How does an antibody grip a site that mixes greasy side chains with charged and polar ones? On this largely helical face of RuvC, the bacterial crossover junction endodeoxyribonuclease, methionines, valines and aromatic rings lie among lysines and glutamines. A binder has to cover the nonpolar surface without leaving buried polar groups short of partners.

Target sequence: MTILGIDPGTNTTGFGIITWERNKVNWVASGTIELPEKETLARKLELIYDHVVDLAHTYKPNECAIENVFYSKNVKSALKLGHARAAAMLGALHKAVHISEYSPKDMKMAVVGNGNASKEQVQYMVKMVLGITKEMSFDESDALGLAICRAQRIKAPRASVSSWKAYIKAHPDRVKVK

Starting antibody Fv: VH: QVQLQESGPGLVKPSETLSLTCTVSGFLLLLTGVHWVRQAPGKGLEWLGVIFYAGRTNYNTPFTSRLTISVDTSKNQFSLKLSSVTAADTAVYYCARFNGLALDHWGQGTLVTVSS VL: EIVLTQSPDFQSVTPKEKVTITCRASQSVSSFLHWYQQKPDQSPKLLIKHASTLESGIPSRFSGSGSGTDFTLTINSLEAEDAATYYCQQMYDHSFTFGQGTKLEIK

Here is the predicted structure of the unmutated complex.
Amino acid sequence: MTILGIDPGTNTTGFGIITWERNKVNWVASGTIELPEKETLARKLELIYDHVVDLAHTYKPNECAIENVFYSKNVKSALKLGHARAAAMLGALHKAVHISEYSPKDMKMAVVGNGNASKEQVQYMVKMVLGITKEMSFDESDALGLAICRAQRIKAPRASVSSWKAYIKAHPDRVKVK
Amino acid sequence: QVQLQESGPGLVKPSETLSLTCTVSGFLLLLTGVHWVRQAPGKGLEWLGVIFYAGRTNYNTPFTSRLTISVDTSKNQFSLKLSSVTAADTAVYYCARFNGLALDHWGQGTLVTVSS
Amino acid sequence: EIVLTQSPDFQSVTPKEKVTITCRASQSVSSFLHWYQQKPDQSPKLLIKHASTLESGIPSRFSGSGSGTDFTLTINSLEAEDAATYYCQQMYDHSFTFGQGTKLEIK
């Protein structure tokens, strides 16, 4: 099974691709889609769509995990993120890829076991488990984290997700940094 | 509550393979790792290797030719095999859980003596 | 290969005194350095994670500081139960080495 993770953004969109076989998670590819500042929004969205279509064509993922839009006080930022997210979703759907959505807290819980984990902690875990030694941006590691989050949900059915949340609530000290 | 328990034979003959099992109880993350650490009598801690629940391994360089670490995820059971043992491999062997930062839970350890 | 060198190897100390143990890395480990306590015939116990974060259930008299190559474990008012061997460990990148240990005894 191949899982594509997408961390959408209008300046930088992160992507990560993993395989899930026999309880093993392997890194296949990851990176960022850099969008020129001077391009129009419409052109930026076209670039996101085209790159996601290319990723889906090249790696043939079964699943796409994408970050949910956070509701924020900055309406302009939320709207731009929503546009980038929609472009990425449409790119995956064009290739008939199944889409799952996860909050940042869901991803952090799956990767670190703490919904309030820092981006540094997420990146550390992703690199350590997948054996990645190259430098990567937080957008790239967050995208890989989303893909891992999906793999964990497939491995651990809905009842286990309940138990996982209960465990995190009962044992907050085990994943705290501060 | 996470608990780890090492098990295996306490005596192993030179040139044979040391084989240990770590049984882990409690809830596990997909990215949880189990480390193997040993301590020769009167000596310090020596890291041997890690296996993540997802199956990736990393071994301490001196042991790469002799060490195999594996996991059976259906049993939450982690195995260590060290081939071609000598008296220098006599130690207390620990398994310990990695949960994103450090080794926060340790087994009680099991003494393995390499002797004729 | 990252080598961790602890200082001192051994220290005999009086209760209520401040104790300082150092750990020096042969190259930067950022803040991925941890401290463990091991009492005789017991498993190691995590004290400090990520250079300075106190593990839950550990007395506040223990503290850690440093980053990069130089790290310090401090016991601000030594108790008799603190007699043990202390190890630093780095988990930077894919090597996970321990320091040689520092044994504390009570005078």
């Amino acid at each position: 099974m191949t899982i594509l993770g997408i961390d959408p953004g209008t300046n930088t969109t992160g992507f990560g691709i993993i395989t899930w076989e026999r309880n093993k998670v392997n890194w296949v590819a990851s990176g960022t889609i850099e969008l020129p500042e001077k391009e129009t929004l419409a052109r930026k969205l076209e670039l996101i769509y085209d790159h996601v279509v290319d990723l889906a064509h090249t790696y043939k993922p079964n699943e796409c995990a994408i970050e949910n839009v956070f509701y924020s006080k900055n309406v302009k930022s939320a709207l731009k993120l929503g546009h980038a997210r929609a472009a990425a979703m449409l790119g995956a759907l064009h290739k008939a890829v199944h889409i799952s959505e996860y909050s940042p807290k869901d991803m952090k819980m799956a990767v670190v076991g703490n919904g309030n984990a820092s981006k540094e902690q997420v990146q550390y875990m992703v690199k350590m488990v997948l054996g990645i030694t190259k430098e990567m941006s937080f957008d790239e590691s967050d995208a890989l984290g989303l893909a891992i989050c999906r793999a964990q949900r497939i491995k651990a059915p809905r009842a286990s997700v309940s138990s996982w949340k209960a465990y995190i609530k009962a044992h907050p000290d085990r994943v705290k940094v501060k | 509550q996470v608990q780890l328990q090492e098990s295996g034979p306490g005596l192993v003959k030179p040139s044979e393979t040391l084989s240990l099992t770590c049984t882990v109880s409690g809830f596990l993350l997909l990215l949880t790792g189990v480390h193997w650490v040993r301590q020769a009598p009167g000596k310090g801690l020596e890291w041997l290797g890690v296996i993540f629940y997802a199956g990736r391994t990393n071994y301490n360089t001196p042991f790469t030719s002799r060490l195999t670490i594996s996991v059976d995820t259906s049993k939450n059971q982690f195995s260590l095999k060290l081939s071609s043992v000598t008296a220098a491999d006599t130690a207390v062997y620990y398994c310990a859980r990695f949960n994103g930062l450090a080794l926060d839970h340790w087994g009680q350890g099991t003494l393995v003596t390499v002797s004729s | 290969e990252i080598v961790l060198t602890q200082s001192p190897d051994f220290q005999s100390v009086t209760p209520k005194e401040k104790v300082t143990i150092t750990c020096r890395a042969s190259q930067s480990v950022s803040s991925f350095l941890h401290w463990y306590q091991q009492k005789p015939d017991q498993s190691p116990k995590l004290l400090i994670k990520h250079a300075s974060t106190l593990e839950s259930g550990i007395p506040s008299r223990f503290s850690g500081s440093g980053s990069g190559t130089d790290f310090t474990l401090t016991i601000n008012s030594l108790e008799a139960e603190d007699a043990a061997t202390y190890y630093c460990q780095q988990m930077y990148d894919h090597s996970f080495t321990f320091g040689q240990g520092t044994k504390l005894e009570i005078k």

All structures and changes in binding described here are computed, not measured. HC and LC mark the binder's heavy and light chains, each numbered sequentially, and residues without either label belong to the target. Each candidate is made from the running best and compared with it. At first that is the starting design, which has no reliable pose and so no contacts that can be assigned.

What does HC Tyr53→Trp do in CDR-H2?

Prediction: The candidate ranks lower. Its pose is also uncertain, so contacts cannot explain why the larger ring fares worse.

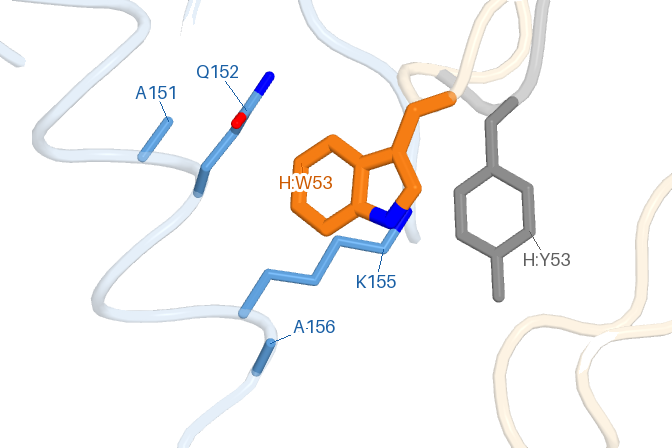
HC Tyr53→Trp with target Gln152 and Lys155, showing the old side chain in gray, the new one in orange and target residues in blue. In every panel, a dashed line is a polar contact in that particular model; the discussion ignores those that don't recur across predictions.

How does HC Leu30→Glu/HC Ala54→Tyr fare, adding a charge to CDR-H1 and a ring to CDR-H2?

Prediction: This pair ranks lower than the start. The antibody still has no dependable placement, and neither mutation can be singled out as the cause.

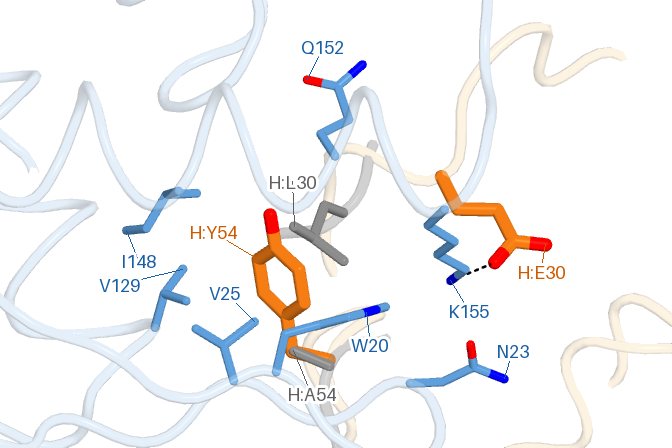
HC Leu30→Glu/HC Ala54→Tyr with target Trp20, Asn23, Val25 and Gln152.

What follows from LC Phe32→Val, which trades a CDR-L1 ring for a small branched side chain?

Prediction: It ranks lower, with the pose unresolved. The position may prefer a larger or aromatic residue, though there are no contacts to confirm this.

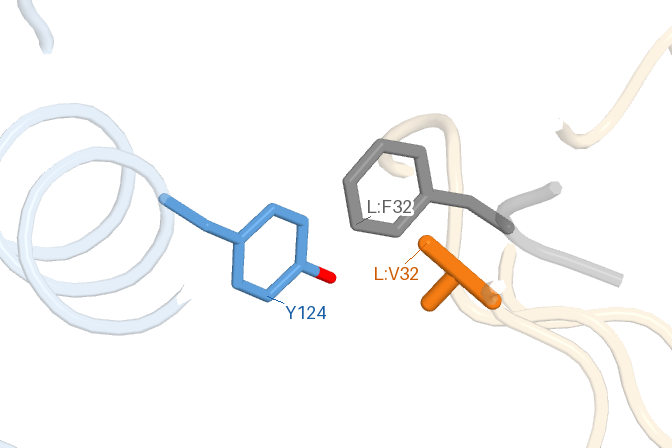
LC Phe32→Val with target Tyr124.

How does HC Arg97→Asp, a charge reversal at the base of CDR-H3, compare?

Prediction: It ranks about level, and the start remains the running best. The aspartate makes no lasting contact with the target, which may be why the reversal matters little.

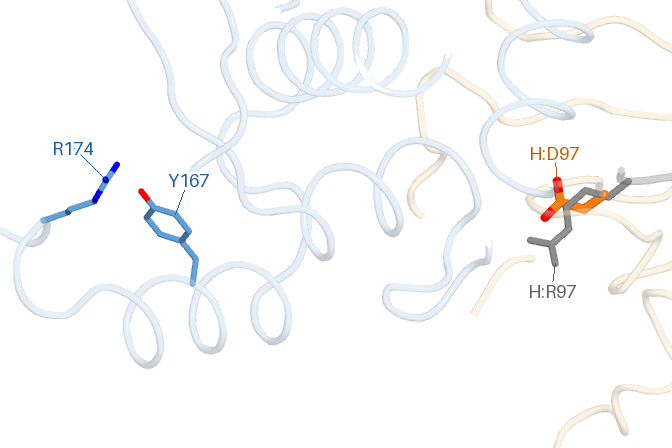
HC Arg97→Asp with target Tyr167 and Arg174.

What follows from LC Phe32→Tyr, which adds a hydroxyl to the CDR-L1 ring?

Prediction: The candidate ranks higher and becomes the running best. A pose is now defined, with LC Tyr32 against target Tyr124. Taken with the valine result, this suggests that a ring with a polar tip suits the spot, although no hydrogen bond is seen to explain the hydroxyl's effect.

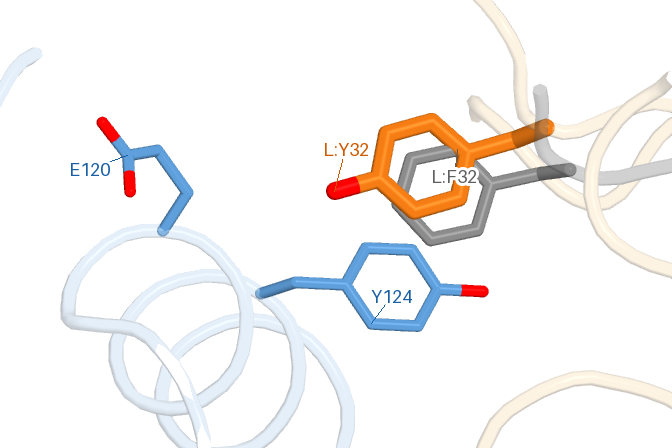
LC Phe32→Tyr with target Glu120 and Tyr124.

What happens with HC Phe52→Arg/HC Tyr53→Arg? The phenylalanine rests on target Met128 and Val129, while the tyrosine only grazes Asn23.

Prediction: The pair ranks far lower, and the pose is no longer reliable. A charge placed against methionine and valine is a plausible cause, but the effects of the two arginines cannot be separated.

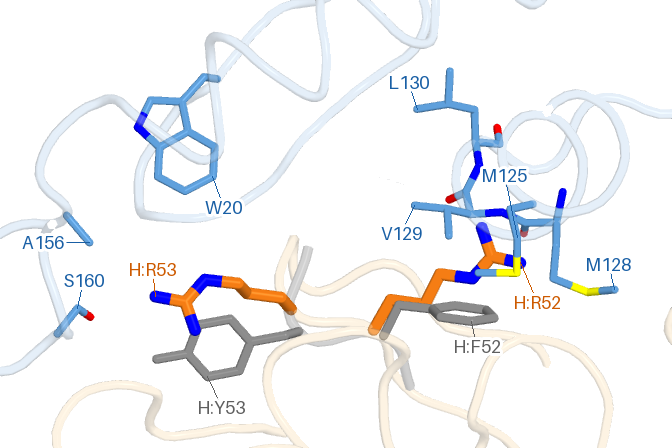
HC Phe52→Arg/HC Tyr53→Arg laid onto the earlier design's pose, with target Trp20, Met128 and Val129.

Where does HC Leu30→Met/HC Phe52→Leu land? HC Leu30 lies against target Ala151 and Gln152, with a backbone hydrogen bond to the latter, and HC Phe52 covers Met128 and Val129.

Prediction: It ranks far lower and has no trustworthy placement. Both replacements are nonpolar, so shape probably matters at one or both positions.

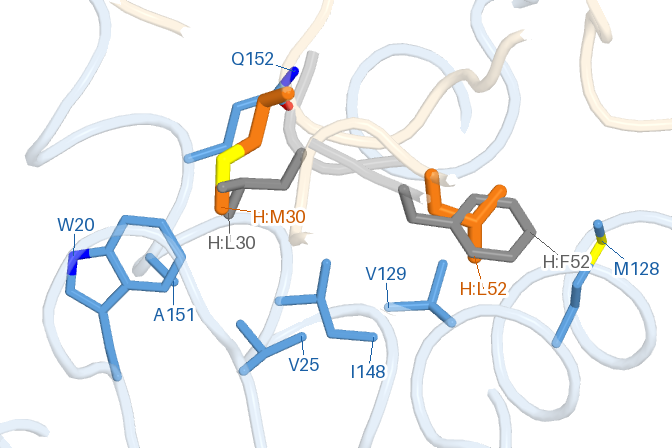
HC Leu30→Met/HC Phe52→Leu with target Met128, Val129, Ala151 and Gln152.

What is the effect of HC Leu31→Met in CDR-H1, where the leucine sits against target Val111, Met125 and Val129?

Prediction: This mutation ranks higher and is carried forward. Methionine keeps those contacts and also reaches Ile148. Its longer, unbranched chain seems to fill this hydrophobic patch more completely.

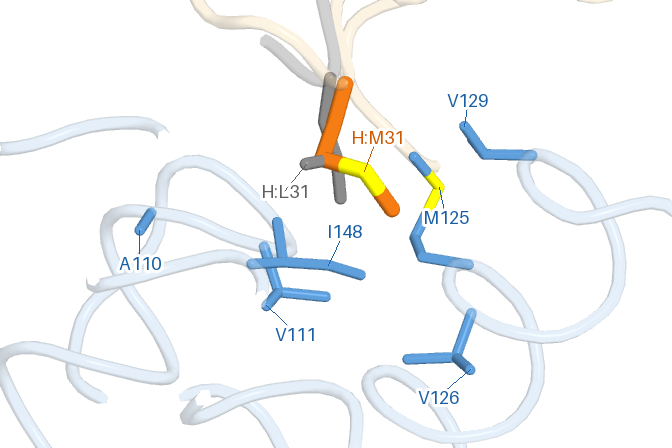
HC Leu31→Met with target Val111, Met125, Val129 and Ile148.

How does HC Tyr53→Trp/LC His94→Asp compare? In the running best, the tyrosine leans on target Lys155, and the histidine, in CDR-L3, on Met128.

Prediction: The candidate ranks far lower. The pose shifts, with tryptophan meeting Val25 and Gln152 and aspartate scarcely reaching Met128. HC Phe27, HC Leu28 and HC Leu29 lose their respective contacts with Ala156, Lys155 and Gln152. Tryptophan also ranks lower alone in the starting design, so its bulk may be displacing CDR-H1, though the aspartate could contribute.

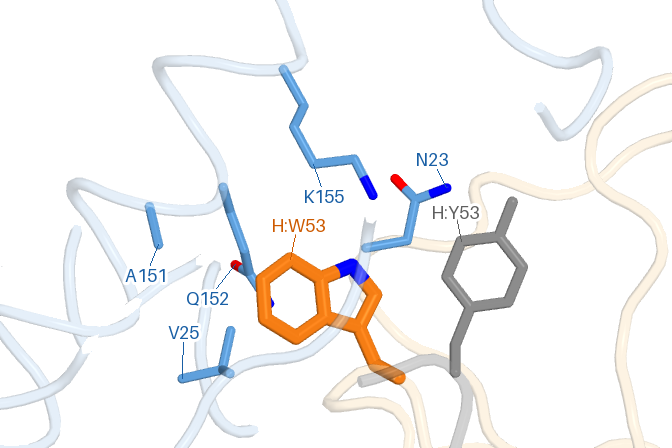
HC Tyr53→Trp with target Val25, Gln152 and Lys155.

What comes of HC Leu101→Ile in CDR-H3, where the leucine just brushes target Gln121?

Prediction: The ranking is essentially unchanged, and leucine stays. Isoleucine makes the same faint contact, so moving the branch point appears to matter little in this pose.

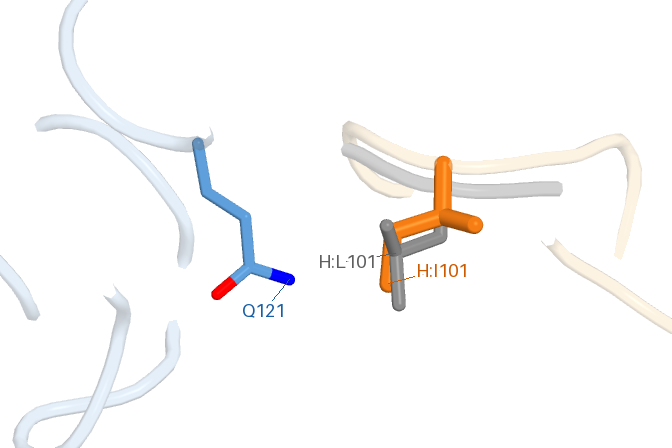
HC Leu101→Ile with target Gln121.

What happens with HC Gly100→Asp/LC His94→Arg? The glycine, in CDR-H3, lightly touches target Tyr124 and Met125, and the histidine rests on Met128.

Prediction: The pair ranks far higher, and both mutations are kept. HC Asp100 forms a backbone-to-backbone hydrogen bond with Val112, and both contacts and hydrogen-bonds to Asn114. LC Arg94 skims Lys127, Gly131, Ile132 and Thr133. Elsewhere, HC Tyr53 settles against Asn23 and HC Leu101 against Tyr124 and Met125, while HC Phe98 loses Tyr124 and Met128. The new hydrogen bonds plausibly anchor CDR-H3, but neither mutation is tested alone.

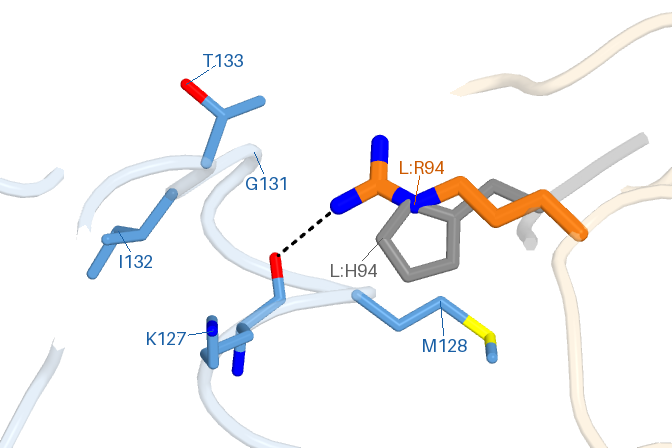
LC His94→Arg with target Lys127, Met128, Gly131, Ile132 and Thr133.

Where does HC Leu30→Gln/LC Asp93→Lys land? The leucine now nestles among target Trp20, Asn23, Ala151, Gln152 and Lys155, keeping its backbone hydrogen bond to Gln152. The aspartate, in CDR-L3, hardly reaches Tyr124.

Prediction: It ranks far lower. Glutamine retains only packing against Gln152, and HC residues 27 to 29 lose their hold on Ala156, Lys155 and Gln152. There are new interactions: LC Lys93 makes a backbone hydrogen bond to Tyr124, HC Arg56 bonds to the Leu130 backbone, and LC Arg94 meets Met128 and bonds to the Ile132 backbone. These apparently cannot offset a loosened CDR-H1, although the lysine may share the blame.

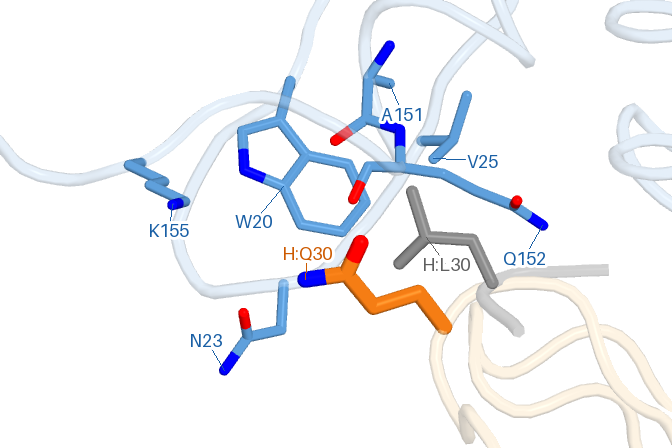
HC Leu30→Gln with target Trp20, Asn23, Ala151, Gln152 and Lys155.

How does HC Asn58→Tyr/LC Met91→Val fare? The asparagine, in CDR-H2, has no consistent target contact, and the methionine, in CDR-L3, makes a backbone hydrogen bond to Tyr124.

Prediction: This candidate ranks higher and takes over as the running best. HC Tyr58 lies against Met128 and hydrogen-bonds to its backbone, while nearby HC Arg56 gains bonds to the backbones of Val129 and Leu130. LC Val91 preserves the bond to Tyr124. The new contacts point toward the tyrosine, but its share is not isolated.

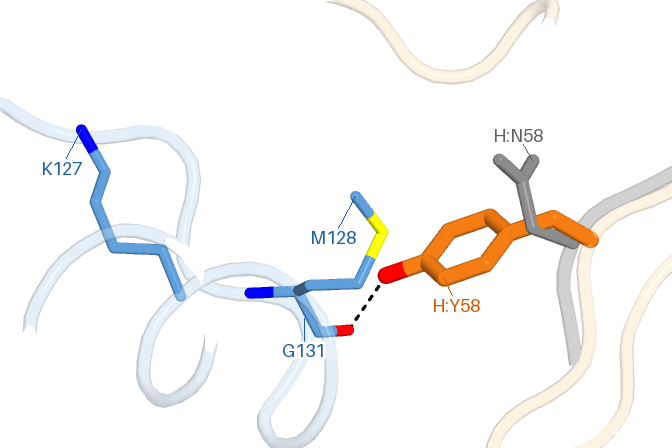
HC Asn58→Tyr with target Lys127, Met128 and Gly131.

What does LC Phe96→Ala do in CDR-L3, where the ring sits against target Met128?

Prediction: It ranks about the same, so phenylalanine is retained. Alanine makes no stable target contact. The ring may be dispensable because other binder residues already surround Met128.

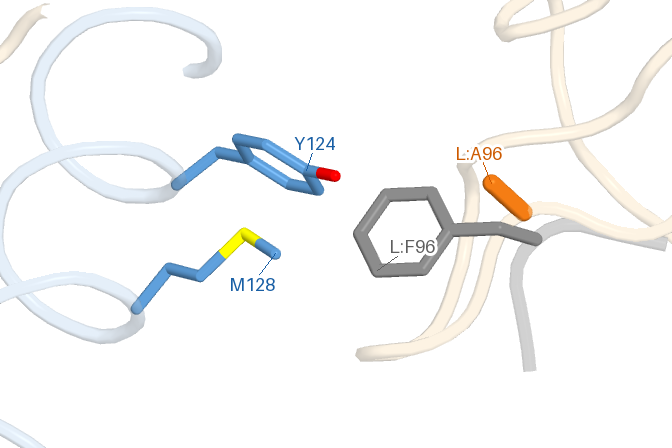
LC Phe96→Ala with target Tyr124 and Met128.

The overall best carries HC Leu31→Met/HC Asn58→Tyr/HC Gly100→Asp/LC Phe32→Tyr/LC Met91→Val/LC His94→Arg. It ranks far higher than the start in predicted binding, and its interface is modelled with confidence.

Final sequence: VH: QVQLQESGPGLVKPSETLSLTCTVSGFLLLMTGVHWVRQAPGKGLEWLGVIFYAGRTYYNTPFTSRLTISVDTSKNQFSLKLSSVTAADTAVYYCARFNDLALDHWGQGTLVTVSS VL: EIVLTQSPDFQSVTPKEKVTITCRASQSVSSYLHWYQQKPDQSPKLLIKHASTLESGIPSRFSGSGSGTDFTLTINSLEAEDAATYYCQQVYDRSFTFGQGTKLEIK

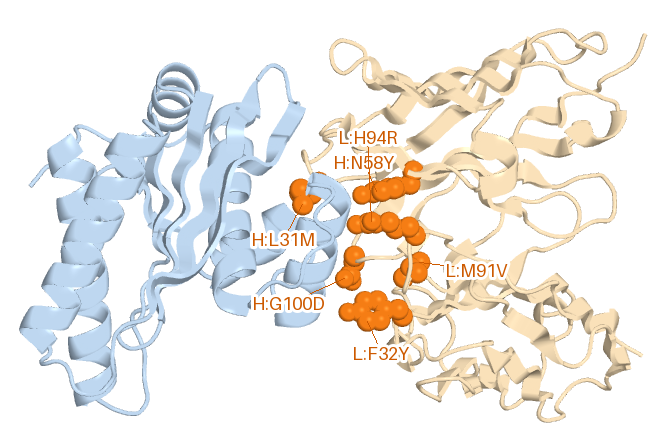
The whole final complex, with the target in pale blue, the binder in pale orange and side chains that differ from the start as orange spheres.

For this target, the predictions favor a well-fitted nonpolar core. Methionine at HC 31 spans Val111, Met125, Val129 and Ile148, phenylalanine at HC 52 covers Met128 and Val129, and leucine at HC 30 lies between Trp20 and the helix bearing Gln152. Target Tyr124 is best met by tyrosine at LC 32, with HC Phe98 and HC Leu101 alongside. Of the retained mutations, only those at HC 31 and LC 32 are supported individually.

Around that core, the predictions favor hydrogen bonds, often to the target's backbone: aspartate at HC 100 pairs with Val112 and Asn114, tyrosine at HC 58 with Met128, and arginine at HC 56 with Val129 and Leu130. Arginine is accommodated at LC 94, where it ends up against Met128, and there appears to be some latitude at LC 96 and HC 101. The changes to avoid are tryptophan at HC 53, valine at LC 32 and, on the evidence of paired mutations only, replacement of HC Leu30 or HC Phe52, even by other nonpolar side chains.